The target is a UspA domain-containing protein from a gastropod, and the sequence here may be just one domain of it. Its binding site is a largely helical surface bordered by loops, and the binder is an antibody Fv with a heavy chain (HC) and a light chain (LC).

Target sequence: MAEQRNVIVAMDGSDHSNYALDWYCNNVHREGDHVVLVYVPELNDLLHSSQMEQLEEQERIKQDLEAFAEILRHHGLGGKVKSIMASKPGEGILKAAEDEHGCMIFVGNRGKGLLRRTFMGSVSDYVVHHSHIPVFVCKHPNKHIPHHD

Starting Fv: VH: DVQLQESGPSLVKPSQTLSLTCSVTGDTRRVKSVSWIRKFPGNRLEYMGFVTRDGDTYYNPSLKSRISITRDTSKNQYYLDLNSVTTEDTATYYCANENFDYWGQGTLVTVSA VL: DIVLTQSPATLSVTPGNSVSLSCRASQSVRAYLHWYQQKSHESPRLLIKYASILESGIPSRFSGSGSGTDFTLSINSVETEDFGMYFCQQVLRMPWTFGGGTKLEIK

This is the structural model for those sequences.
Amino acid sequence: MAEQRNVIVAMDGSDHSNYALDWYCNNVHREGDHVVLVYVPELNDLLHSSQMEQLEEQERIKQDLEAFAEILRHHGLGGKVKSIMASKPGEGILKAAEDEHGCMIFVGNRGKGLLRRTFMGSVSDYVVHHSHIPVFVCKHPNKHIPHHD
Amino acid sequence: DVQLQESGPSLVKPSQTLSLTCSVTGDTRRVKSVSWIRKFPGNRLEYMGFVTRDGDTYYNPSLKSRISITRDTSKNQYYLDLNSVTTEDTATYYCANENFDYWGQGTLVTVSA
Amino acid sequence: DIVLTQSPATLSVTPGNSVSLSCRASQSVRAYLHWYQQKSHESPRLLIKYASILESGIPSRFSGSGSGTDFTLSINSVETEDFGMYFCQQVLRMPWTFGGGTKLEIK
């Protein structure tokens, strides 16, 4: 008797998050998995300058959710897309994992865009330290300055 | 290892239906969906649509009233039907898997009276 | 539909030199951009997925960069087998669309 696995994949549309989804699909996926793509949109400052800017951001979030849903459909993955509004993306991801009764979490390395941590981005670091279920940190190797071979 | 191969007629008359088959061999369970893409004379590529193993579909709106993509999972075959063709449908037709890492060799279909 | 504009249309290069090919999207596609090589009478070959991820089996002289609207495919030390057509494809917004291509040819 096989129980359905509820798999959590953190998605932000970056190459790092897409690498994590790709890695799950190629190495871990089993037919029948219920995949939840968790999107935690970055909140703008509370002091928006206009209603039009707020509407444009809401439309971008909606479009991203639709695109992520098409990714699931195209890959034949059962599941859904879940957005969570949270001040910290790591907290949103863990909340989604609890809400969806997740059995494992896939996150990418978020070294791009901000000060680089040595091995993990701040989101993946937070998720690893606070998760009660297995976390797979999928690290894309192609960024930094050359090191020793 | 996965292979995809297109087959079907190379010549179709205007107003008829163009029907192509994509046959998948090798590790067929690794193919979750099949897309159809065509390349017009002049190197313009157009994404036409996909069908999943479960039969779920997407069709490019530019083709929606004319296109049907279906499959037979027991044969590992995926089908493209394009109705009411014109000479503007002359192109090389490709099938590809969901990751676009496996493509068929392509088949040239000419629409001519 | 999202329009992808590739430039230059043709790029002539002496083997051993490095080149960069440009793809610009009419609106943000985030990192949802793939690069393909297509030689005469062959099907497209996936080189780079999601802007920067090198596909298995592709030589490391190929690399991709960019996000949003501006993307670059780089080939370090071009080899004779690299000549042919190069296409970008966005896979964020349906319908997925392709660029018009860049022809890489020997100088």

Numbering runs sequentially along each chain, and residues without an HC or LC prefix belong to the target. The site takes in helical residues from D15 to N26 and from Q63 to H75, the strand residue Y39, and loops around G13, E31 and H140. At the start, the HC gathers around R73, H74 and H75, while the LC spreads across much of the rest.

All structures and binding outcomes here are computed, and none has been measured. Each step makes one swap in the best design so far, which we call the parent.

Will HC D56T let the binder engage the target more strongly? No, it is predicted to bind far less strongly. This CDR-H2 position only grazes R73, whether it holds aspartate or threonine. The swap does remove a negative charge near that arginine, and the hydrogen bond from HC S33 to the H74 side chain disappears, so both may contribute to the drop.

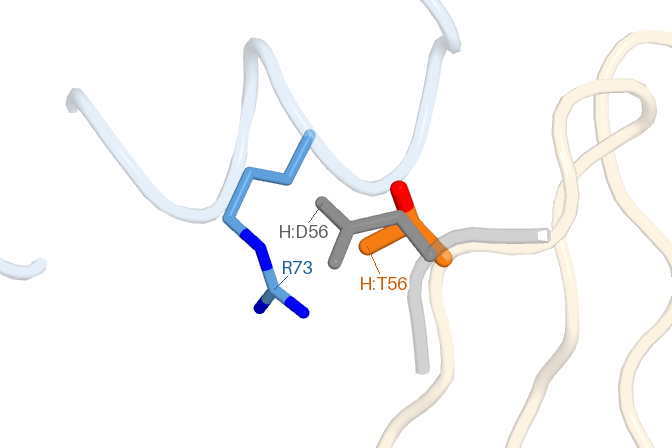
HC D56T near target R73, with the old side chain in gray, the new one in orange and the target's residues in blue. Dashes in these pictures mark polar contacts in a single prediction; the text goes by what most predictions agree on, which may be fewer bonds.

Does LC W96A reduce binding to the target? Yes, it sharply reduces predicted binding. The parent's tryptophan, in CDR-L3, rests against H74, whereas the alanine variant cannot be placed on the target with confidence. Its contacts are therefore uncertain, but a methyl group is unlikely to replace the broad surface that an indole ring offers a histidine.

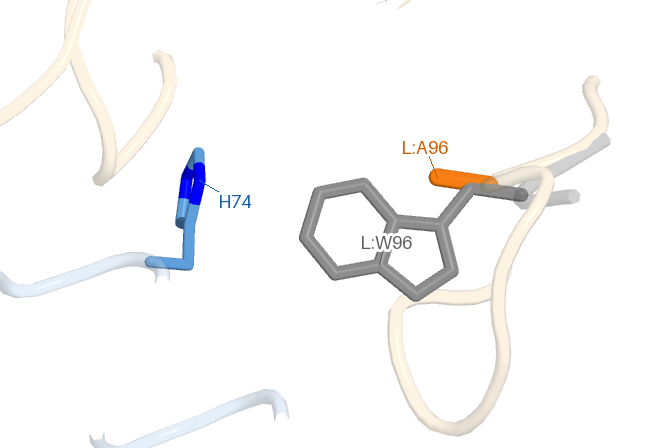
LC W96A beside target H74, with the variant laid onto the parent's pose.

Compared with the parent, does the LC L92F version have improved binding? Yes, predicted binding improves, and this becomes the new parent. Leucine and phenylalanine both sit against A67 from CDR-L3. The partner is unchanged, so the cause is not obvious, though a larger, flatter side chain may cover the helix around that small alanine more fully.

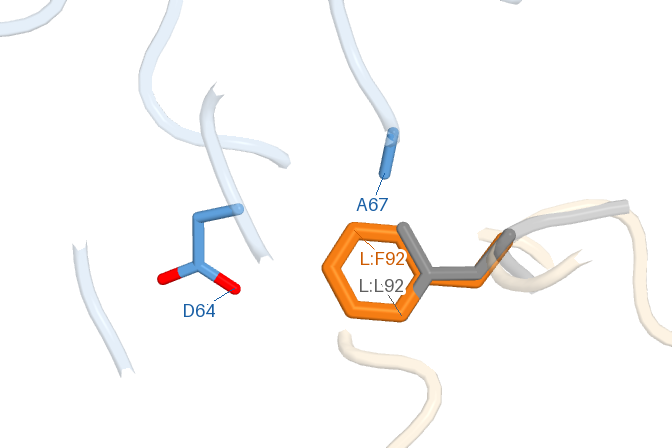
LC L92F with target D64 and A67.

Suppose LC S52N were present: would the Fv become a poorer binder? Yes, a poorer one in the prediction. In CDR-L2, the serine hydrogen-bonds to D15 and H140, and its backbone bonds to N142. Asparagine still bonds to D15 and leans against it, but gives up the links to H140 and N142, which may loosen the hold on that loop.

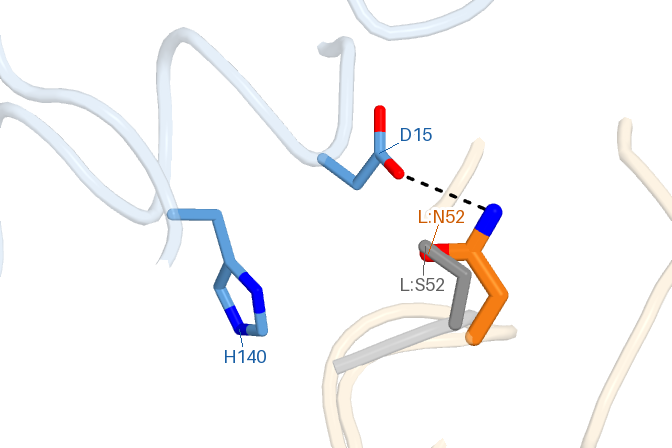
LC S52N with target D15 and H140.

Does HC F50H hurt binding? Yes, it hurts computed binding. The CDR-H2 phenylalanine lies against R73 and H74, while the smaller, more polar histidine keeps only H74. The backbone of HC T57 also loses its hydrogen bond to R73, and HC D54 ends up near the similarly negative E31. A looser fit around R73 is a plausible cause.

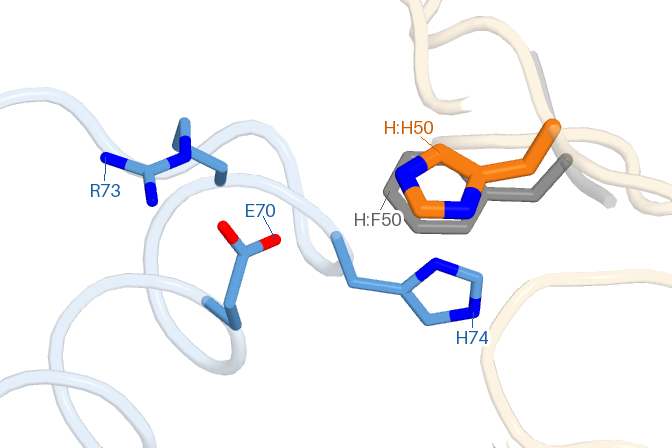
HC F50H alongside target E70, R73 and H74.

If the budget only covers variants that improve binding, does LC I53V qualify? It doesn't; predicted binding is flat, so the parent stays. Isoleucine in CDR-L2 touches Y19 and H140, and valine, a carbon shorter, reaches only H140. The contact with Y19 seems to add little in this setting.

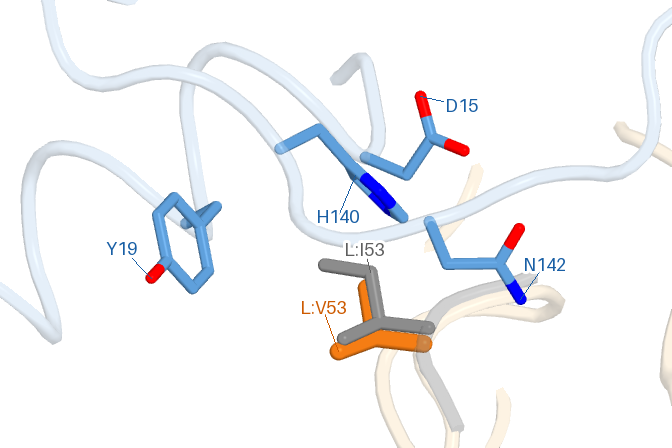
LC I53V among target D15, Y19, H140 and N142.

Will LC S52G give the binder a stronger hold on the target? No, the modelled hold is weaker. The serine's hydrogen bonds to D15, H140 and N142 all go, leaving a glycine that merely brushes D15 and K143. Losing the hydroxyl probably matters, and glycine may also make CDR-L2 more flexible.

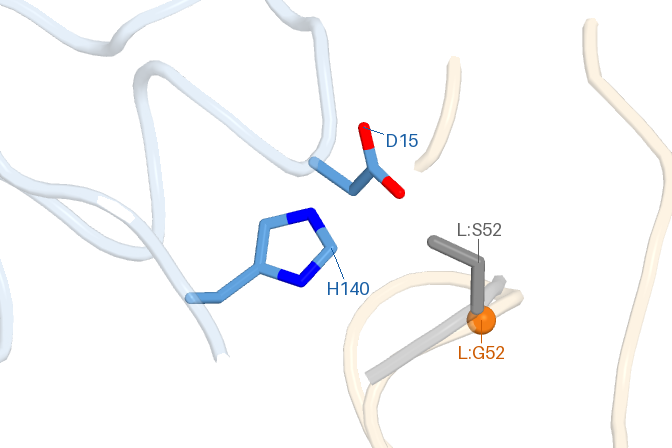
LC S52G near target D15 and H140.

Does LC R30Y reduce binding to the target? No, it increases predicted binding, and the swap is carried forward. The CDR-L1 arginine forms a salt bridge with D64, bonds to the backbone of D12 and rests on G13. Tyrosine lies against G13 and D64 and hydrogen-bonds to Y39 and D64.

Elsewhere, LC F92 gains contact with F68, while LC M94 leaves E70 and HC E98 loses a backbone hydrogen bond to H74. On balance, a rigid ring with a polar tip appears to suit this spot better than a flexible, charged chain.

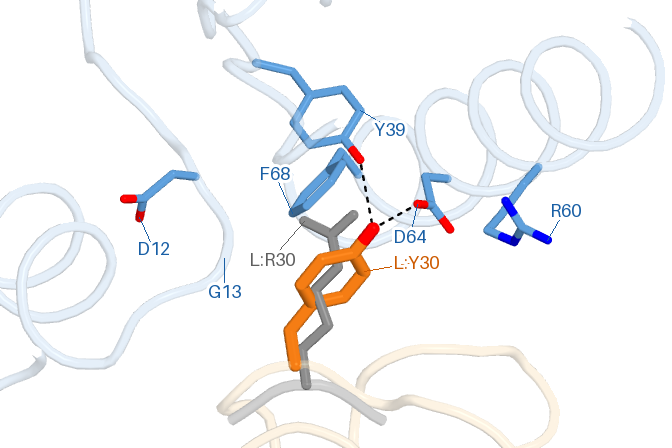
LC R30Y among target D12, G13, Y39, R60, D64 and F68.

Set against this new parent, does LC Y30N improve binding? No, computed binding declines steeply. Asparagine keeps the contact with G13 but engages neither Y39 nor D64, and LC Y50 comes away from D15. Arginine and tyrosine both extend to D64, which suggests that asparagine is too short to put its polar groups to use.

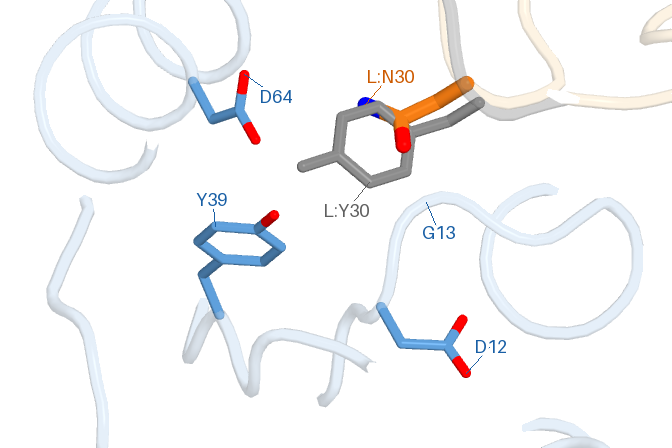
LC Y30N with target D12, G13, Y39 and D64.

Suppose the Fv carried LC R93Y: would it be a poorer binder? Yes, it is predicted to be a much poorer one. The CDR-L3 arginine makes a salt bridge with D64, which a neutral tyrosine cannot replace. The tyrosine instead meets K62, with the binder in a different pose, so the charge pair may help set how the Fv docks.

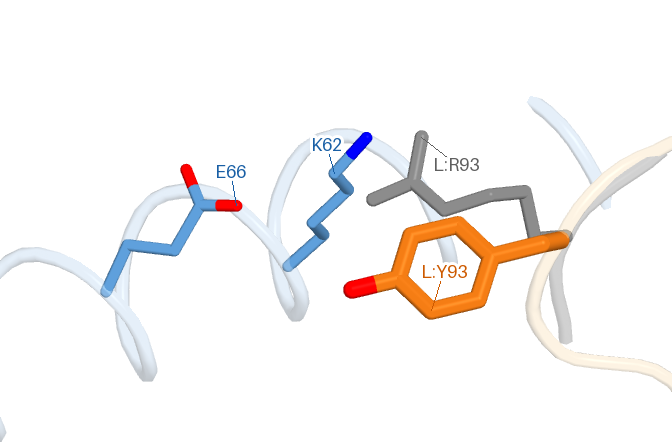
LC R93Y near target K62 and E66, with the parent laid onto the new pose.

Does LC S52N hurt binding now that the parent carries LC Y30? Yes, it hurts predicted binding badly. In this parent the serine hydrogen-bonds just to D15, and asparagine does the same, so the local contacts don't explain the loss. The pose shifts, however, hinting that the amide is accommodated at a cost to the wider interface.

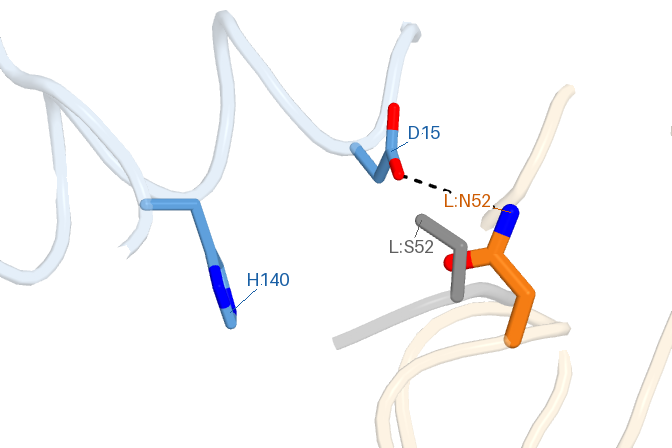
LC S52N beside target D15 and H140.

On a budget reserved for better binders, does LC S52E make the cut? It doesn't; modelled binding is level, and serine stays. Glutamate trades the hydrogen bond to D15 for an unfavorable approach between negative charges, but it also forms a salt bridge with K143. Meanwhile HC F50 picks up R73, LC M94 regains E70 and LC A31 loses D15. These gains and losses may roughly cancel.

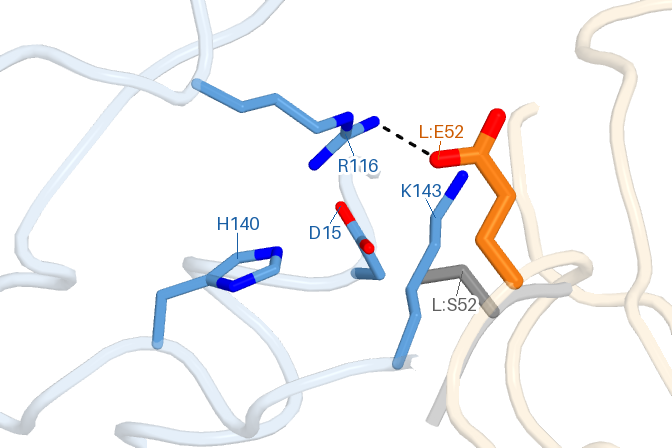
LC S52E among target D15, R116, H140 and K143.

Will LC Y50W let the Fv engage the target more strongly? No, far less strongly, according to the prediction. The CDR-L2 tyrosine lies along a helix, touching D15, N18 and D22. With tryptophan, no reliable pose emerges. The bulkier ring, lacking a hydroxyl, may fit this polar surface poorly, but there are no dependable contacts to confirm that.

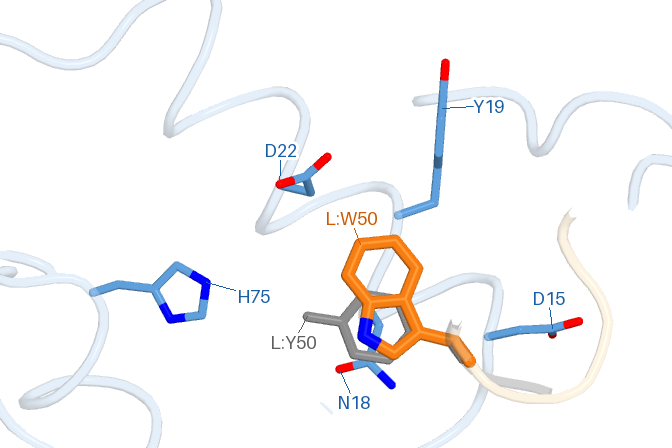
LC Y50W with target D15, N18, Y19, D22 and H75.

Does HC E98N weaken binding to the target? No, it strengthens predicted binding, and the variant takes over as parent. The CDR-H3 glutamate only skims H74 and H75, whereas asparagine settles against H74 and hydrogen-bonds to H75. A compact, neutral amide seems a better match for these histidines.

The neighboring HC N99 gives up its own bond to H75, but HC K32 gains contact with C25, HC F50 meets R73 and LC Y50 bonds to D22. The benefit may therefore be spread across the interface.

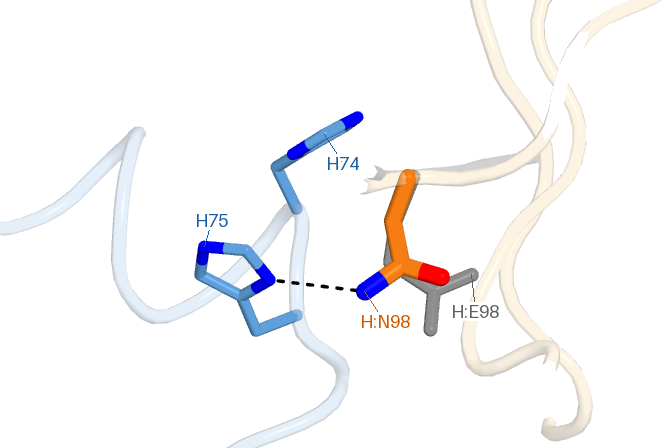
HC E98N beside target H74 and H75.

Next to the parent, does the LC S52T version bind better? No, predicted binding is on a par, and the swap is not kept. Threonine retains a hydroxyl and, like serine, hydrogen-bonds to D15. Its extra methyl group appears to be tolerated without adding anything useful.

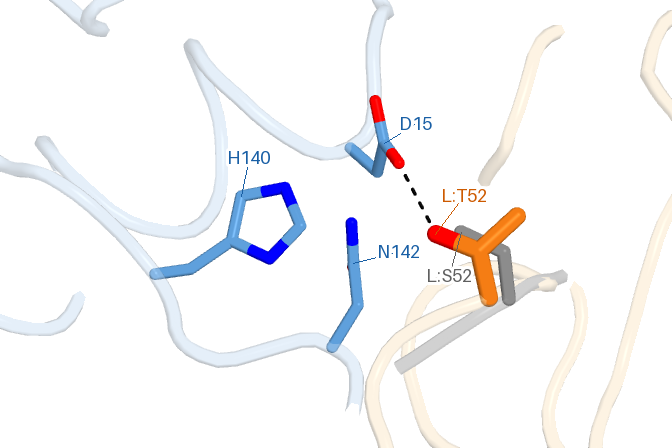
LC S52T with target D15, H140 and N142.

Suppose HC N98R were in place: would the binder be poorer for it? Yes, its computed binding is far poorer. Arginine still touches H74 and also lies against H75, but bonds to the backbone of H75 where asparagine bonds to the side chain. HC K32 loses contact with C25 and H75, and HC F50 with R73. A long, positive side chain may crowd this area or repel HC K32.

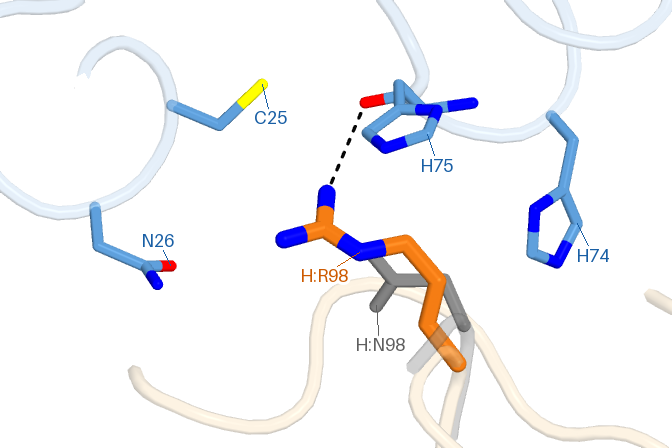
HC N98R among target C25, N26, H74 and H75.

Does LC L54W hurt binding? No, predicted binding is essentially unchanged, and the parent is retained. This CDR-L2 leucine has no consistent contact with the target, and even tryptophan does no more than graze N142. The position probably lies too far toward the rim for added bulk to count.

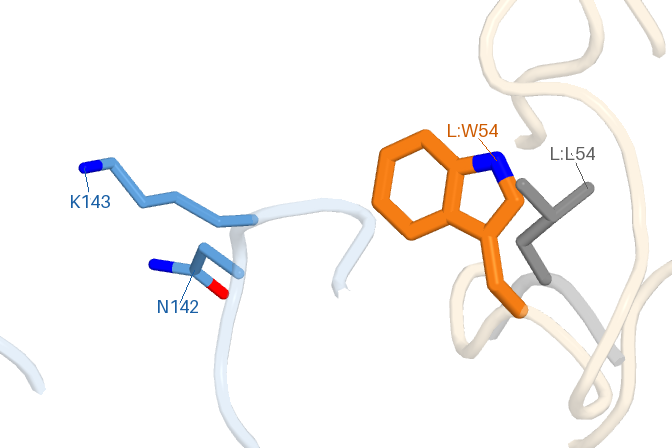
LC L54W near target N142 and K143.

The best design overall is LC L92F + LC R30Y + HC E98N. It is predicted to bind far better than the starting Fv, and its interface is modelled with confidence.

Final Fv: VH: DVQLQESGPSLVKPSQTLSLTCSVTGDTRRVKSVSWIRKFPGNRLEYMGFVTRDGDTYYNPSLKSRISITRDTSKNQYYLDLNSVTTEDTATYYCANNNFDYWGQGTLVTVSA VL: DIVLTQSPATLSVTPGNSVSLSCRASQSVYAYLHWYQQKSHESPRLLIKYASILESGIPSRFSGSGSGTDFTLSINSVETEDFGMYFCQQVFRMPWTFGGGTKLEIK

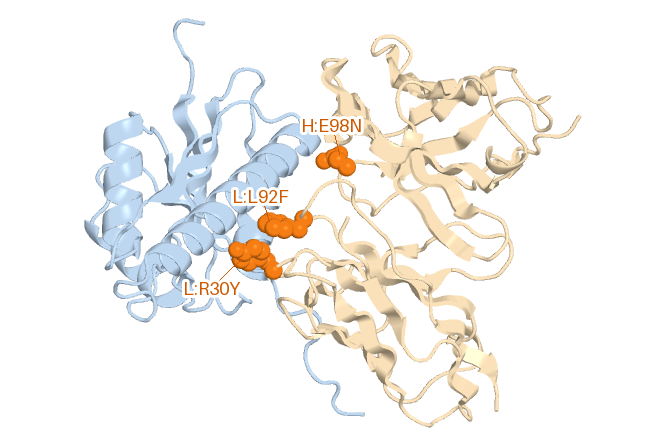
The whole final complex, with the target in pale blue, the binder in pale orange and the side chains that differ from the start as orange spheres.

So what does this target want from a binder? Around R73, H74 and H75, the predictions favor aromatic surfaces backed by compact polar groups: tryptophan at LC 96, phenylalanine at HC 50 and asparagine at HC 98. They also favor keeping aspartate at HC 56, which forms a salt bridge with R73 in the final model.

Around D64, they favor reach and complementary chemistry. Tyrosine at LC 30 spans G13, Y39 and D64, arginine at LC 93 supplies the opposing charge, and phenylalanine at LC 92 covers A67 and F68. Along the helix bearing D15, N18 and D22, tyrosine is preferred to tryptophan at LC 50. LC 52 does about equally well with serine or threonine bonding to D15, or with glutamate reaching K143. The swaps tried at LC 53 and LC 54 make little difference.

The predictions argue against cutting back side chains that reach the target, as with alanine at LC 96, asparagine at LC 30, glycine at LC 52 or histidine at HC 50, and against removing the charges facing R73 and D64. They also disfavor asparagine at LC 52 and arginine at HC 98, each of which keeps a local hydrogen bond while the fit around it changes and predicted binding falls.